# Nanobody recognition of a Streptomyces SsgA family sporulation and cell division regulator

Target: MRSLSLTIHTIPEPKIRVPLKAEFHYAVADPLTVLVELRASPSDVVSWVISRDLLFDGTTEPSGLGDVRLWPSGSGTRRVMYMKLEAHGTSCLLEMDPEPLEKWLLETFALVHPGTELCDVDWHAVTAGLMSD

Starting nanobody (numbered sequentially, not by an antibody scheme): QVQLVESGGGLVQPGGSLRLSCAASGFTFSRSVMSWVRQAPGEGFEWVSSIMRRGLIFDGDSAKGRFTTSRDDAKNTLYLQMSNLQPEDTGVYYCATIQLLDNFIYRYSWGQGTQVTVSS

This is the structural model for those sequences.
């Protein structure tokens, strides 16, 4: 539904930065998450599904849960965001400009407002089970 | 364990004002999206507003121009200042949050609600 394309960098070793294309996809049908496609070449794509809230939080402060960690660094025009992704005992460190992602995430919040992502779920079943505690 | 306790409801005349509060505990309030949701008699639930980190506020149609949502992270408290209340605003007002338990796992929590009645 909405997409953002950025050139970002992976950092396989200290002092080595390798460019790659990152594509972020948001669909109203999956309102809590963002599909992140990391493209090293036309045929070499890795996909991650990451919480919209974690991505947004990571643009201004440390964020993350489980296999996904995000944190900002620097200030002003040198502000960057790091994203560390872990799978199957390996990890990938990414460096990107948080500003275009932050602006794009705000657009997704206008499409599906925070807090309304589950409004069409069975409210009676959810509220009865959760509110009784 | 997540607990949300709404208060501040009551009987008010049309055109009047009320301030609702929601005391929260059992989770990191300052990092959470907090919402107000209401249910009028005989109706489904209606989203009223949400507030997220950095003071970003999203208002439903019923809230625009009349209701102000705010939060006090030091007190773990969500507020709804309602003004120019009309009989159509009568209902039970709930405080709600979505708690992220894992990257793909969410838990939705509601309070017990506070009754607002607008009647002459």
């Amino acid at each position: 539904m909405r997409s953002l394309s950025l050139t970002i960098h992976t950092i396989p070793e200290p002092k080595i930065r390798v460019p790659l294309k990152a594509e972020f996809h948001y669909a109203v049908a999956d309102p809590l998450t963002v599909l992140v496609e990391l493209r090293a070449s036309p045929s070499d794509v890795v996909s991650w599904v990451i919480s919209r809230d974690l991505l947004f939080d990571g643009t201004t402060e440390p964020s993350g849960l489980g296999d996904v960690r995000l944190w900002p660094s620097g200030s002003g025009t040198r502000r960057v965001m790091y994203m560390k992704l872990e799978a199957h005992g390996t990890s990938c460190l990414l460096e990107m400009d948080p500003e275009p992602l932050e602006k794009w995430l705000l657009e997704t919040f206008a499409l599906v407002h925070p807090g309304t992502e589950l409004c069409d779920v069975d409210w009676h079943a959810v509220t009865a089970g959760l509110m009784s505690d | 364990q997540v607990q949300l306790v709404e208060s501040g409801g009551g009987l008010v005349q049309p055109g009047g004002s009320l301030r609702l509060s929601c005391a929260a505990s059992g989770f990191t309030f300052s990092r959470s999206v907090m919402s107000w949701v209401r249910q009028a008699p005989g109706e489904g639930f209606e989203w009223v507003s949400s507030i997220m980190r950095r003071g970003l506020i999203f208002d439903g149609d019923s809230a625009k121009g009349r209701f102000t949502t705010s939060r006090d992270d030091a007190k773990n408290t969500l507020y709804l200042q309602m003004s120019n209340l009309q009989p159509e605003d009568t209902g039970v007002y709930y405080c709600a949050t979505i708690q992220l338990l894992d990257n793909f796992i969410y838990r939705y929590s509601w309070g017990q609600g506070t009754q607002v009645t607008v009647s002459s």

All structures and changes in binding described here were predicted by computation, and none was measured in the laboratory.

## Ser50Arg + Leu100Gln

For the Ser50Arg + Leu100Gln variant, the predicted interface was far weaker, and the starting sequence remained the working design. The binder's Ser50, in CDR2, had hydrogen-bonded to the backbone of target Pro114, while Leu100, in CDR3, had rested against target Leu54 and Leu65. The variant could not be placed reliably. Crowding by arginine or the loss of a hydrophobic contact could each have been responsible.

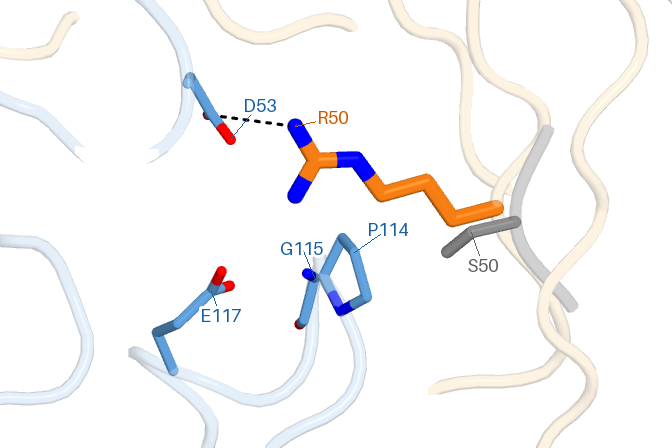
Ser50Arg near target Asp53, Pro114, Gly115 and Glu117, with the old side chain gray, the new one orange and target residues blue. The close-ups each come from a single predicted structure, whose polar contacts are dashed; the text follows the consensus of the predictions, so the two can differ.

## Tyr108Leu

The Tyr108Leu variant's predicted engagement with the target intensified, and it became the working design. In CDR3, tyrosine had lain against target Leu118 and Val126, whereas leucine met Trp123. A smaller, wholly nonpolar side chain may have suited this hydrophobic surface better. The gain came despite the loss of a salt bridge between binder Arg31 and target Asp57.

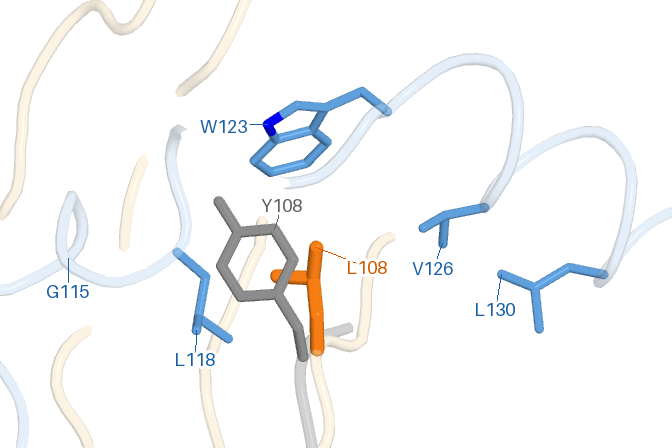
Tyr108Leu beside target Leu118, Trp123 and Val126.

## Ser35Gly + Arg54Trp

Introduced into this binder, Ser35Gly + Arg54Trp was a large setback for predicted binding and was discarded. Ser35, in CDR1, had only grazed target Gly115. Arg54, in CDR2, had contacted target Phe56 and Thr60, hydrogen-bonded to Thr59, Thr60 and the Phe56 backbone, and formed a salt bridge with Glu102. No dependable complex emerged. Tryptophan could not reproduce that charged network, making it the likelier cause, although neither change was tested alone.

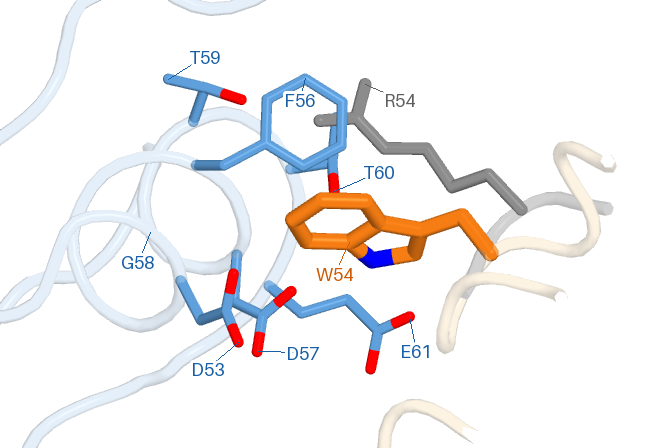
Arg54Trp, laid onto the earlier pose, near target Phe56, Thr59 and Thr60.

## Phe58Tyr + Arg107Glu

In a word, the prediction for Phe58Tyr + Arg107Glu was better, and both changes were carried forward. Tyr58, in CDR2, kept the phenylalanine's contacts with target Phe109, His113 and Pro114. CDR3 position 107 had no consistent partner on the target with either charge. The contacts therefore did not explain the gain.

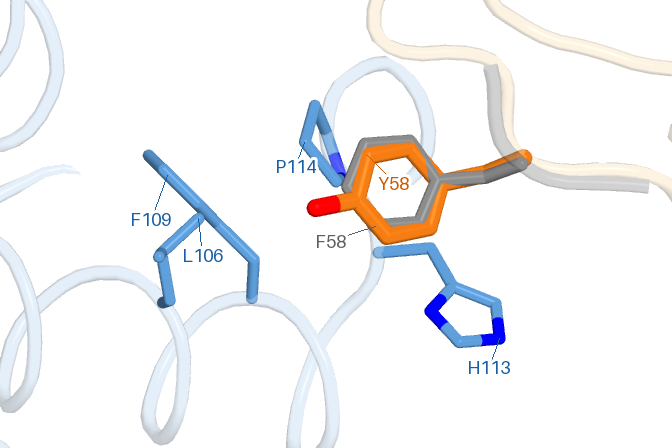
Phe58Tyr against target Phe109, His113 and Pro114.

## Asp102Ser

No effect on affinity was expected from Asp102Ser, and the working design kept its aspartate. Both side chains at this CDR3 position merely brushed target Leu65, suggesting that the negative charge contributed little in this pose.

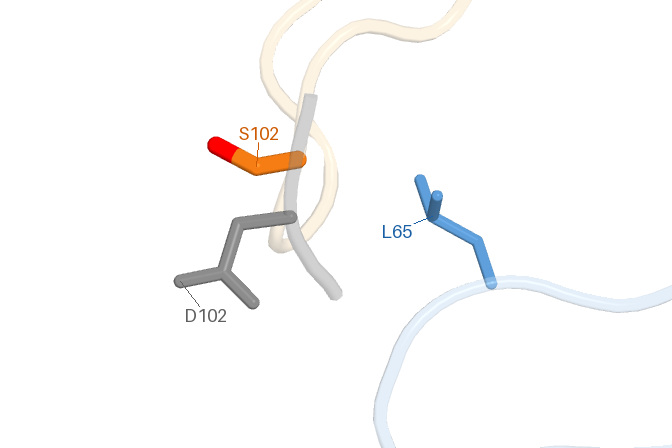
Asp102Ser next to target Leu65.

## Ser35Asn + Leu101Ile

With Ser35Asn + Leu101Ile, the target was predicted to be held much more weakly, and neither change was kept. Binder Ser35 had been at the edge of contact with target Pro114 and Gly115, as had CDR3 Leu101 with Leu65. The variant's placement was uncertain. Such faint contacts hardly accounted for the loss, which might instead have reflected altered packing within the binder.

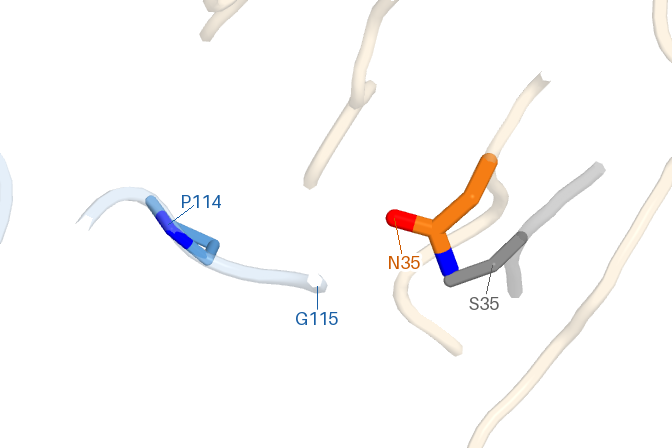
Ser35Asn near target Pro114 and Gly115.

## Ser35Phe + Phe104Ile

For the Ser35Phe + Phe104Ile variant, the modelled interface bound less well, so the working design stood. Binder Phe35 reached target Gly115 and Trp123, and CDR3 Ile104 added target Thr33 to the existing Val49 contact. Binder Leu100 also met target Ser51, and Asn103 gained hydrogen bonds to the Val49 and Ser51 backbones. These additions left the decline unexplained: more contacts did not mean a better predicted fit.

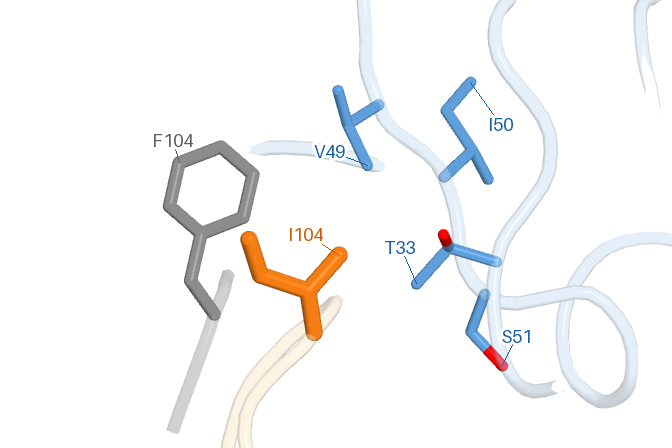
Phe104Ile beside target Thr33, Val49 and Ser51.

## Ile98Phe + Leu108Ile

The Ile98Phe + Leu108Ile variant's engagement with the target faded in the prediction, and it was set aside. Phe98, in CDR3, retained the isoleucine's contacts with target Gly115 and Leu118. Ile108 pressed against Leu118, which leucine had only skimmed. Binder Asn103 gained contact with target Ile50 and hydrogen bonds to the Val49 and Ser51 backbones. A rigid ring or a β-branched side chain may have fitted awkwardly, but the contacts showed no clear defect.

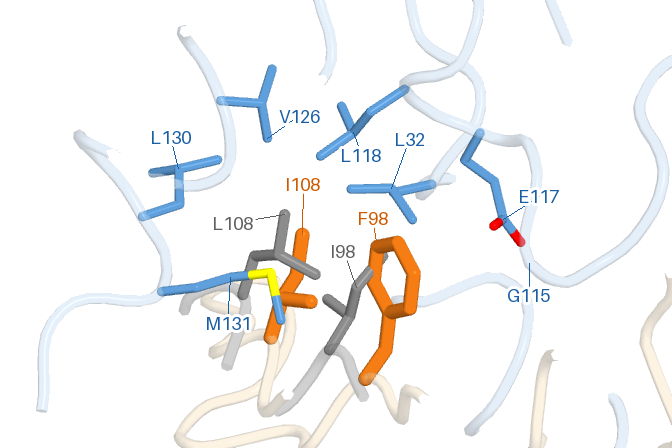
Ile98Phe + Leu108Ile around target Gly115, Leu118 and Val126.

## Ile98Met + Asp102Lys

Introducing Ile98Met + Asp102Lys was a setback for computed binding, and the pair was dropped. Binder Met98 kept target Leu118 but exchanged Gly115 for Glu117, while Lys102 remained as marginal to target Leu65 as aspartate had been. New hydrogen bonds from binder Asn103 and Tyr106 to the target's Val49–Ser51 strand did not compensate. The charge reversal was a possible cause, although no lost contact pointed to it.

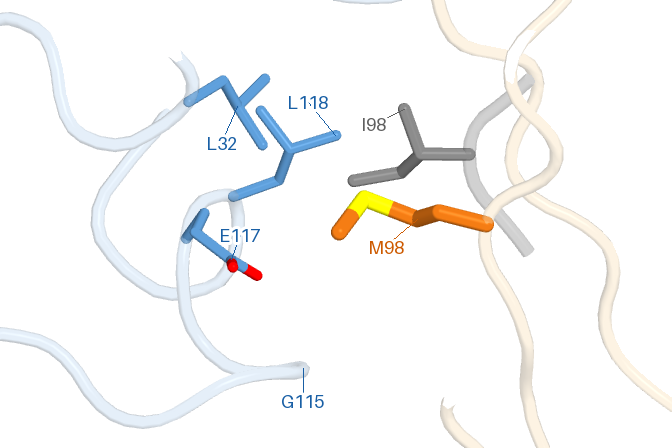
Ile98Met near target Gly115, Glu117 and Leu118.

## Ser35His

The prediction for Ser35His was, in short, much worse, and serine stayed. Serine had made only glancing contact with target Pro114 and Gly115, yet this change alone left the complex without a reliable arrangement. Size was an incomplete explanation, since the Phe35 variant had still docked. A larger polar group may have been difficult to bury here without hydrogen-bond partners.

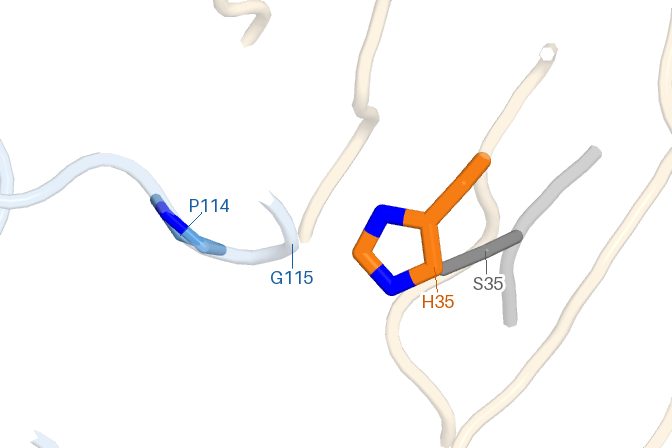
Ser35His near target Pro114 and Gly115.

## Val33Ile + Tyr58Phe

The expected effect of Val33Ile + Tyr58Phe on affinity was detrimental, and the working design was unchanged. Ile33, in CDR1, met target Pro114 as valine had, and binder Phe58 kept target Phe109, His113 and Pro114. The result was consistent with a preference for tyrosine at 58, but extra bulk at 33 could equally have been responsible.

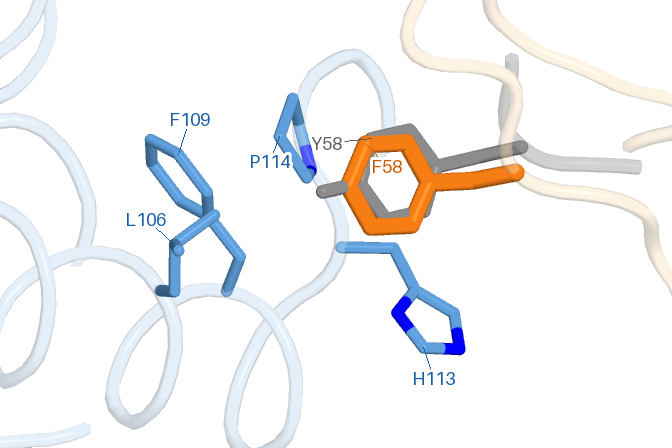
Tyr58Phe against target Phe109, His113 and Pro114.

## Ser32Ala + Phe104Leu

With Ser32Ala + Phe104Leu, the target was predicted to be held more tightly, and this variant became the working design. CDR1 position 32 had no consistent target contact before or after. Binder Leu104 kept target Val49, added Thr33 and formed a backbone hydrogen bond to Ser51.

The pose also shifted. Binder Leu100 left target Leu65 and gained Asp53, while Asp102 settled against Leu65 and hydrogen-bonded to its backbone. Leucine may have let CDR3 approach the target strand more closely, although an indirect contribution from Ala32 could not be excluded.

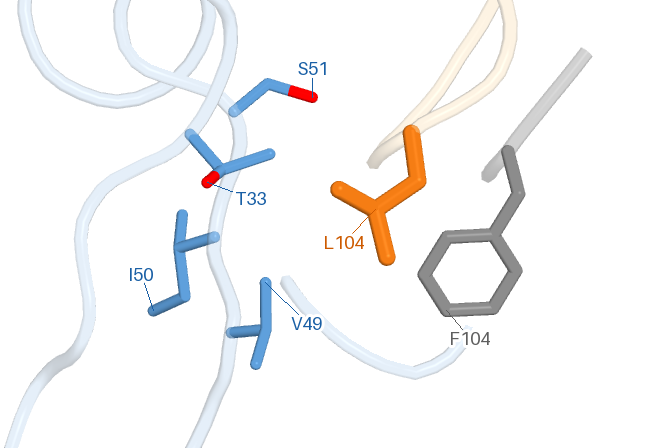
Phe104Leu beside target Thr33, Val49 and Ser51, with the old binder laid onto the new pose.

## Ser50Pro + Leu101Val

For the Ser50Pro + Leu101Val variant, predicted binding was far poorer, and both changes were rejected. Binder Ser50 had supplied the hydrogen bond to the target's Pro114 backbone, while Leu101 had scarcely reached target Leu65. No trustworthy placement was found. Proline, like arginine earlier, removed the small hydroxyl side chain, and it might also have distorted the binder's strand. Valine's share of the loss remained unknown.

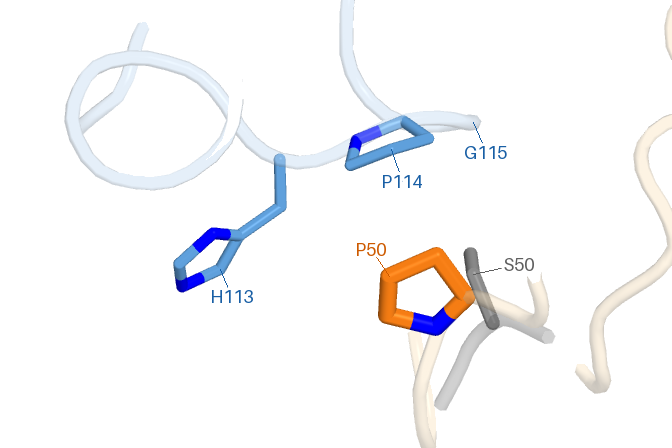
Ser50Pro, laid onto the earlier pose, near target His113, Pro114 and Gly115.

## Arg31Lys + Arg53Lys

The Arg31Lys + Arg53Lys variant's predicted engagement remained steady, and the arginines were retained. Lys31, in CDR1, still touched target Glu61 but lost the salt bridge. Lys53, in CDR2, preserved salt bridges with target Asp57 and Glu61, traded close packing with Glu61 for Phe56, and hydrogen-bonded to Thr60. This acidic patch appeared to accept either basic side chain.

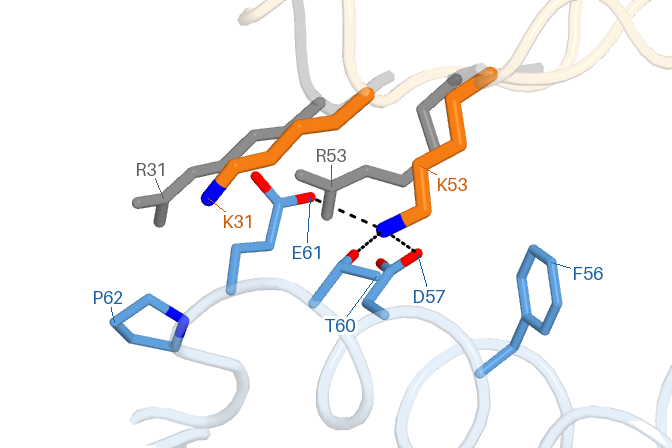
Arg31Lys + Arg53Lys facing target Phe56, Asp57, Thr60 and Glu61.

## Ile98Met

Introduced alone, Ile98Met was neutral for predicted binding and was not adopted. The binder's methionine kept target Leu118 and exchanged Gly115 for Leu32, apparently an even trade. This cast suspicion on Lys102 in the earlier pairing, although the pose had since shifted.

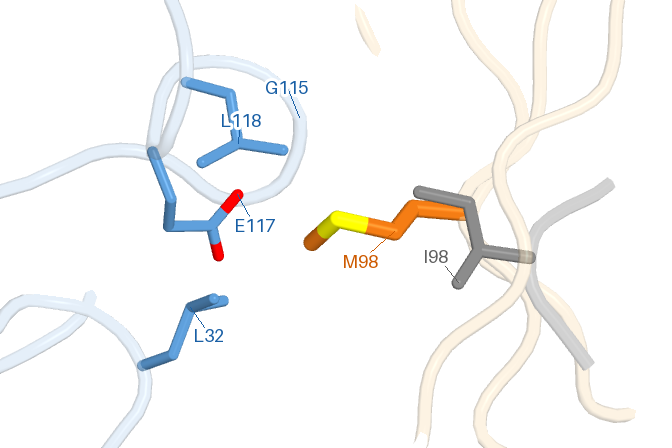
Ile98Met among target Leu32, Gly115 and Leu118.

## Val33Thr + Ile98Leu

Summed up in a word, Val33Thr + Ile98Leu was predicted to be better, and it became the working design. Binder Thr33 drew back to a faint contact with target Pro114, and Leu98 moved from target Gly115 and Leu118 to Leu32 and Glu117. Binder Trp47 gained target Gly115 and Asn103 gained Ile50, while Arg54 lost its packing with Thr60. The pair may have allowed neighbouring residues to seat better, but neither change could be credited alone.

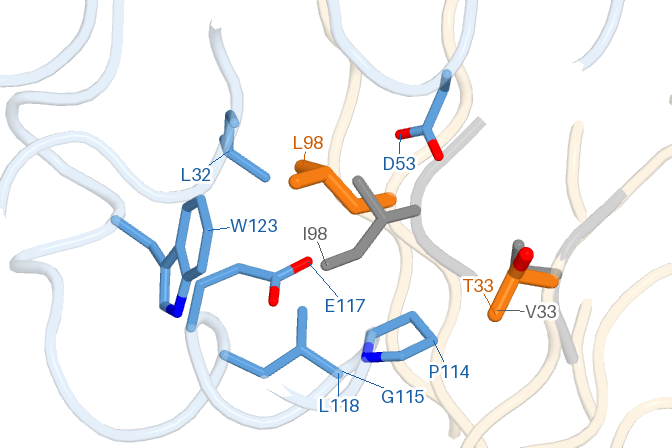
Val33Thr + Ile98Leu near target Leu32, Pro114, Gly115 and Glu117.

## Asp102Phe + Tyr106Leu

The expected effect of Asp102Phe + Tyr106Leu on affinity was severely detrimental, and the pair was discarded. Binder Asp102 had touched target Leu65 and hydrogen-bonded to the Leu65 and Gly66 backbones. Tyr106, also in CDR3, had lain against target Leu32 and hydrogen-bonded to its backbone and to Ser51. The variant yielded no credible complex, plausibly because neither nonpolar side chain could replace those bonds.

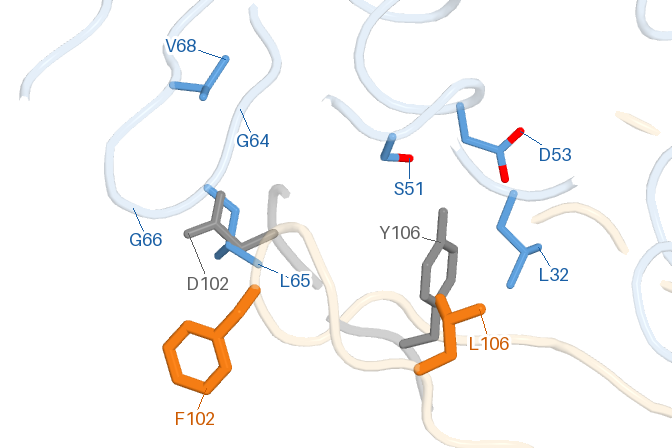
Asp102Phe + Tyr106Leu near target Leu32, Ser51, Leu65 and Gly66.

## Leu100Lys

With Leu100Lys, the target was expected to be held more weakly, so leucine was kept. The binder's leucine had contacted target Asp53 and Leu54, whereas lysine formed a salt bridge with Asp53 and lost Leu54. Binder Phe45 and Trp110 gained target Trp123, and Leu104 gained Thr33. The new ion pair probably did not repay the lost hydrophobic contact and the cost of partly burying a charge.

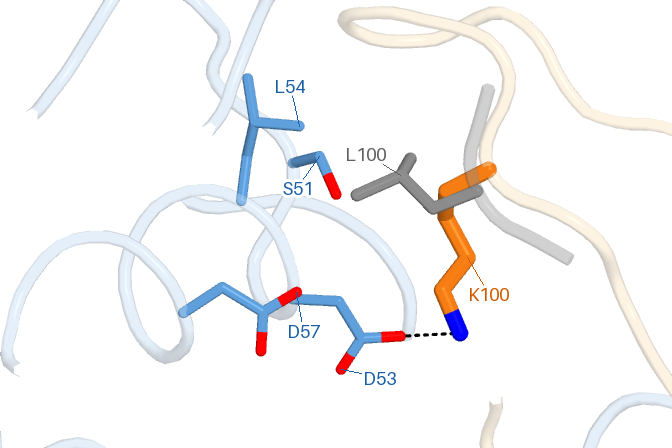
Leu100Lys beside target Asp53 and Leu54.

## The final design

The best design combined Ser32Ala, Val33Thr, Phe58Tyr, Ile98Leu, Phe104Leu, Arg107Glu and Tyr108Leu. It was predicted to bind far better than the starting nanobody, with a confidently modelled interface.

Final sequence: QVQLVESGGGLVQPGGSLRLSCAASGFTFSRATMSWVRQAPGEGFEWVSSIMRRGLIYDGDSAKGRFTTSRDDAKNTLYLQMSNLQPEDTGVYYCATLQLLDNLIYELSWGQGTQVTVSS

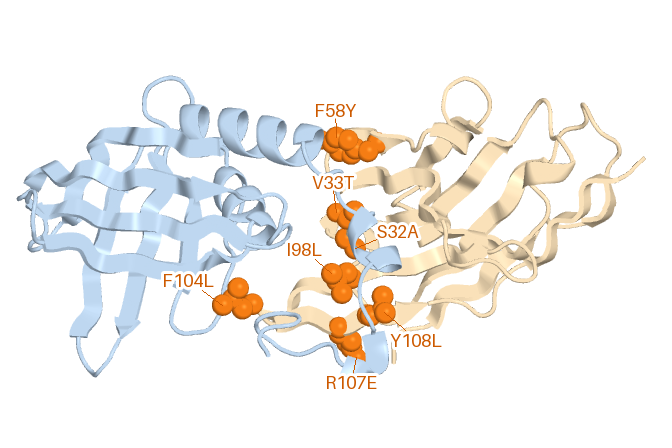
The final complex, with the target pale blue, the binder pale orange and side chains that differ from the start shown as orange spheres.

## What the target wants from a binder

Around the target's helical Phe56, Asp57 and Glu102 and the nearby Glu61, the predictions favored positive charge beside hydrophobic packing. Binder positions 31 and 53 accepted arginine or lysine, Arg54 paired with Glu102, and Met52 and Leu56 covered Phe56. The target's Phe109 and His113–Gly115 loop were matched by aromatic residues at binder 47 and 58 and a small hydrogen-bond donor at 50. Framework Val37 and Phe45 covered target Cys119.

In CDR3, the best-predicted combination placed leucines at 98, 100, 104 and 108, facing target Leu32, Leu54, Val49 and Trp123, respectively. Between them, the polar side chains of Asp102, Asn103 and Tyr106 hydrogen-bonded to exposed target backbone, with the latter two also engaging Ser51.

The predictions argued directly against histidine at binder 35 and lysine at 100. Paired changes also advised caution in otherwise replacing Ser35, in altering Ser50, Arg54 or Leu101, and in making 102 and 106 nonpolar. Overall, they favored modest adjustments of side-chain shape that preserved the polar anchors over added bulk or an extra salt bridge.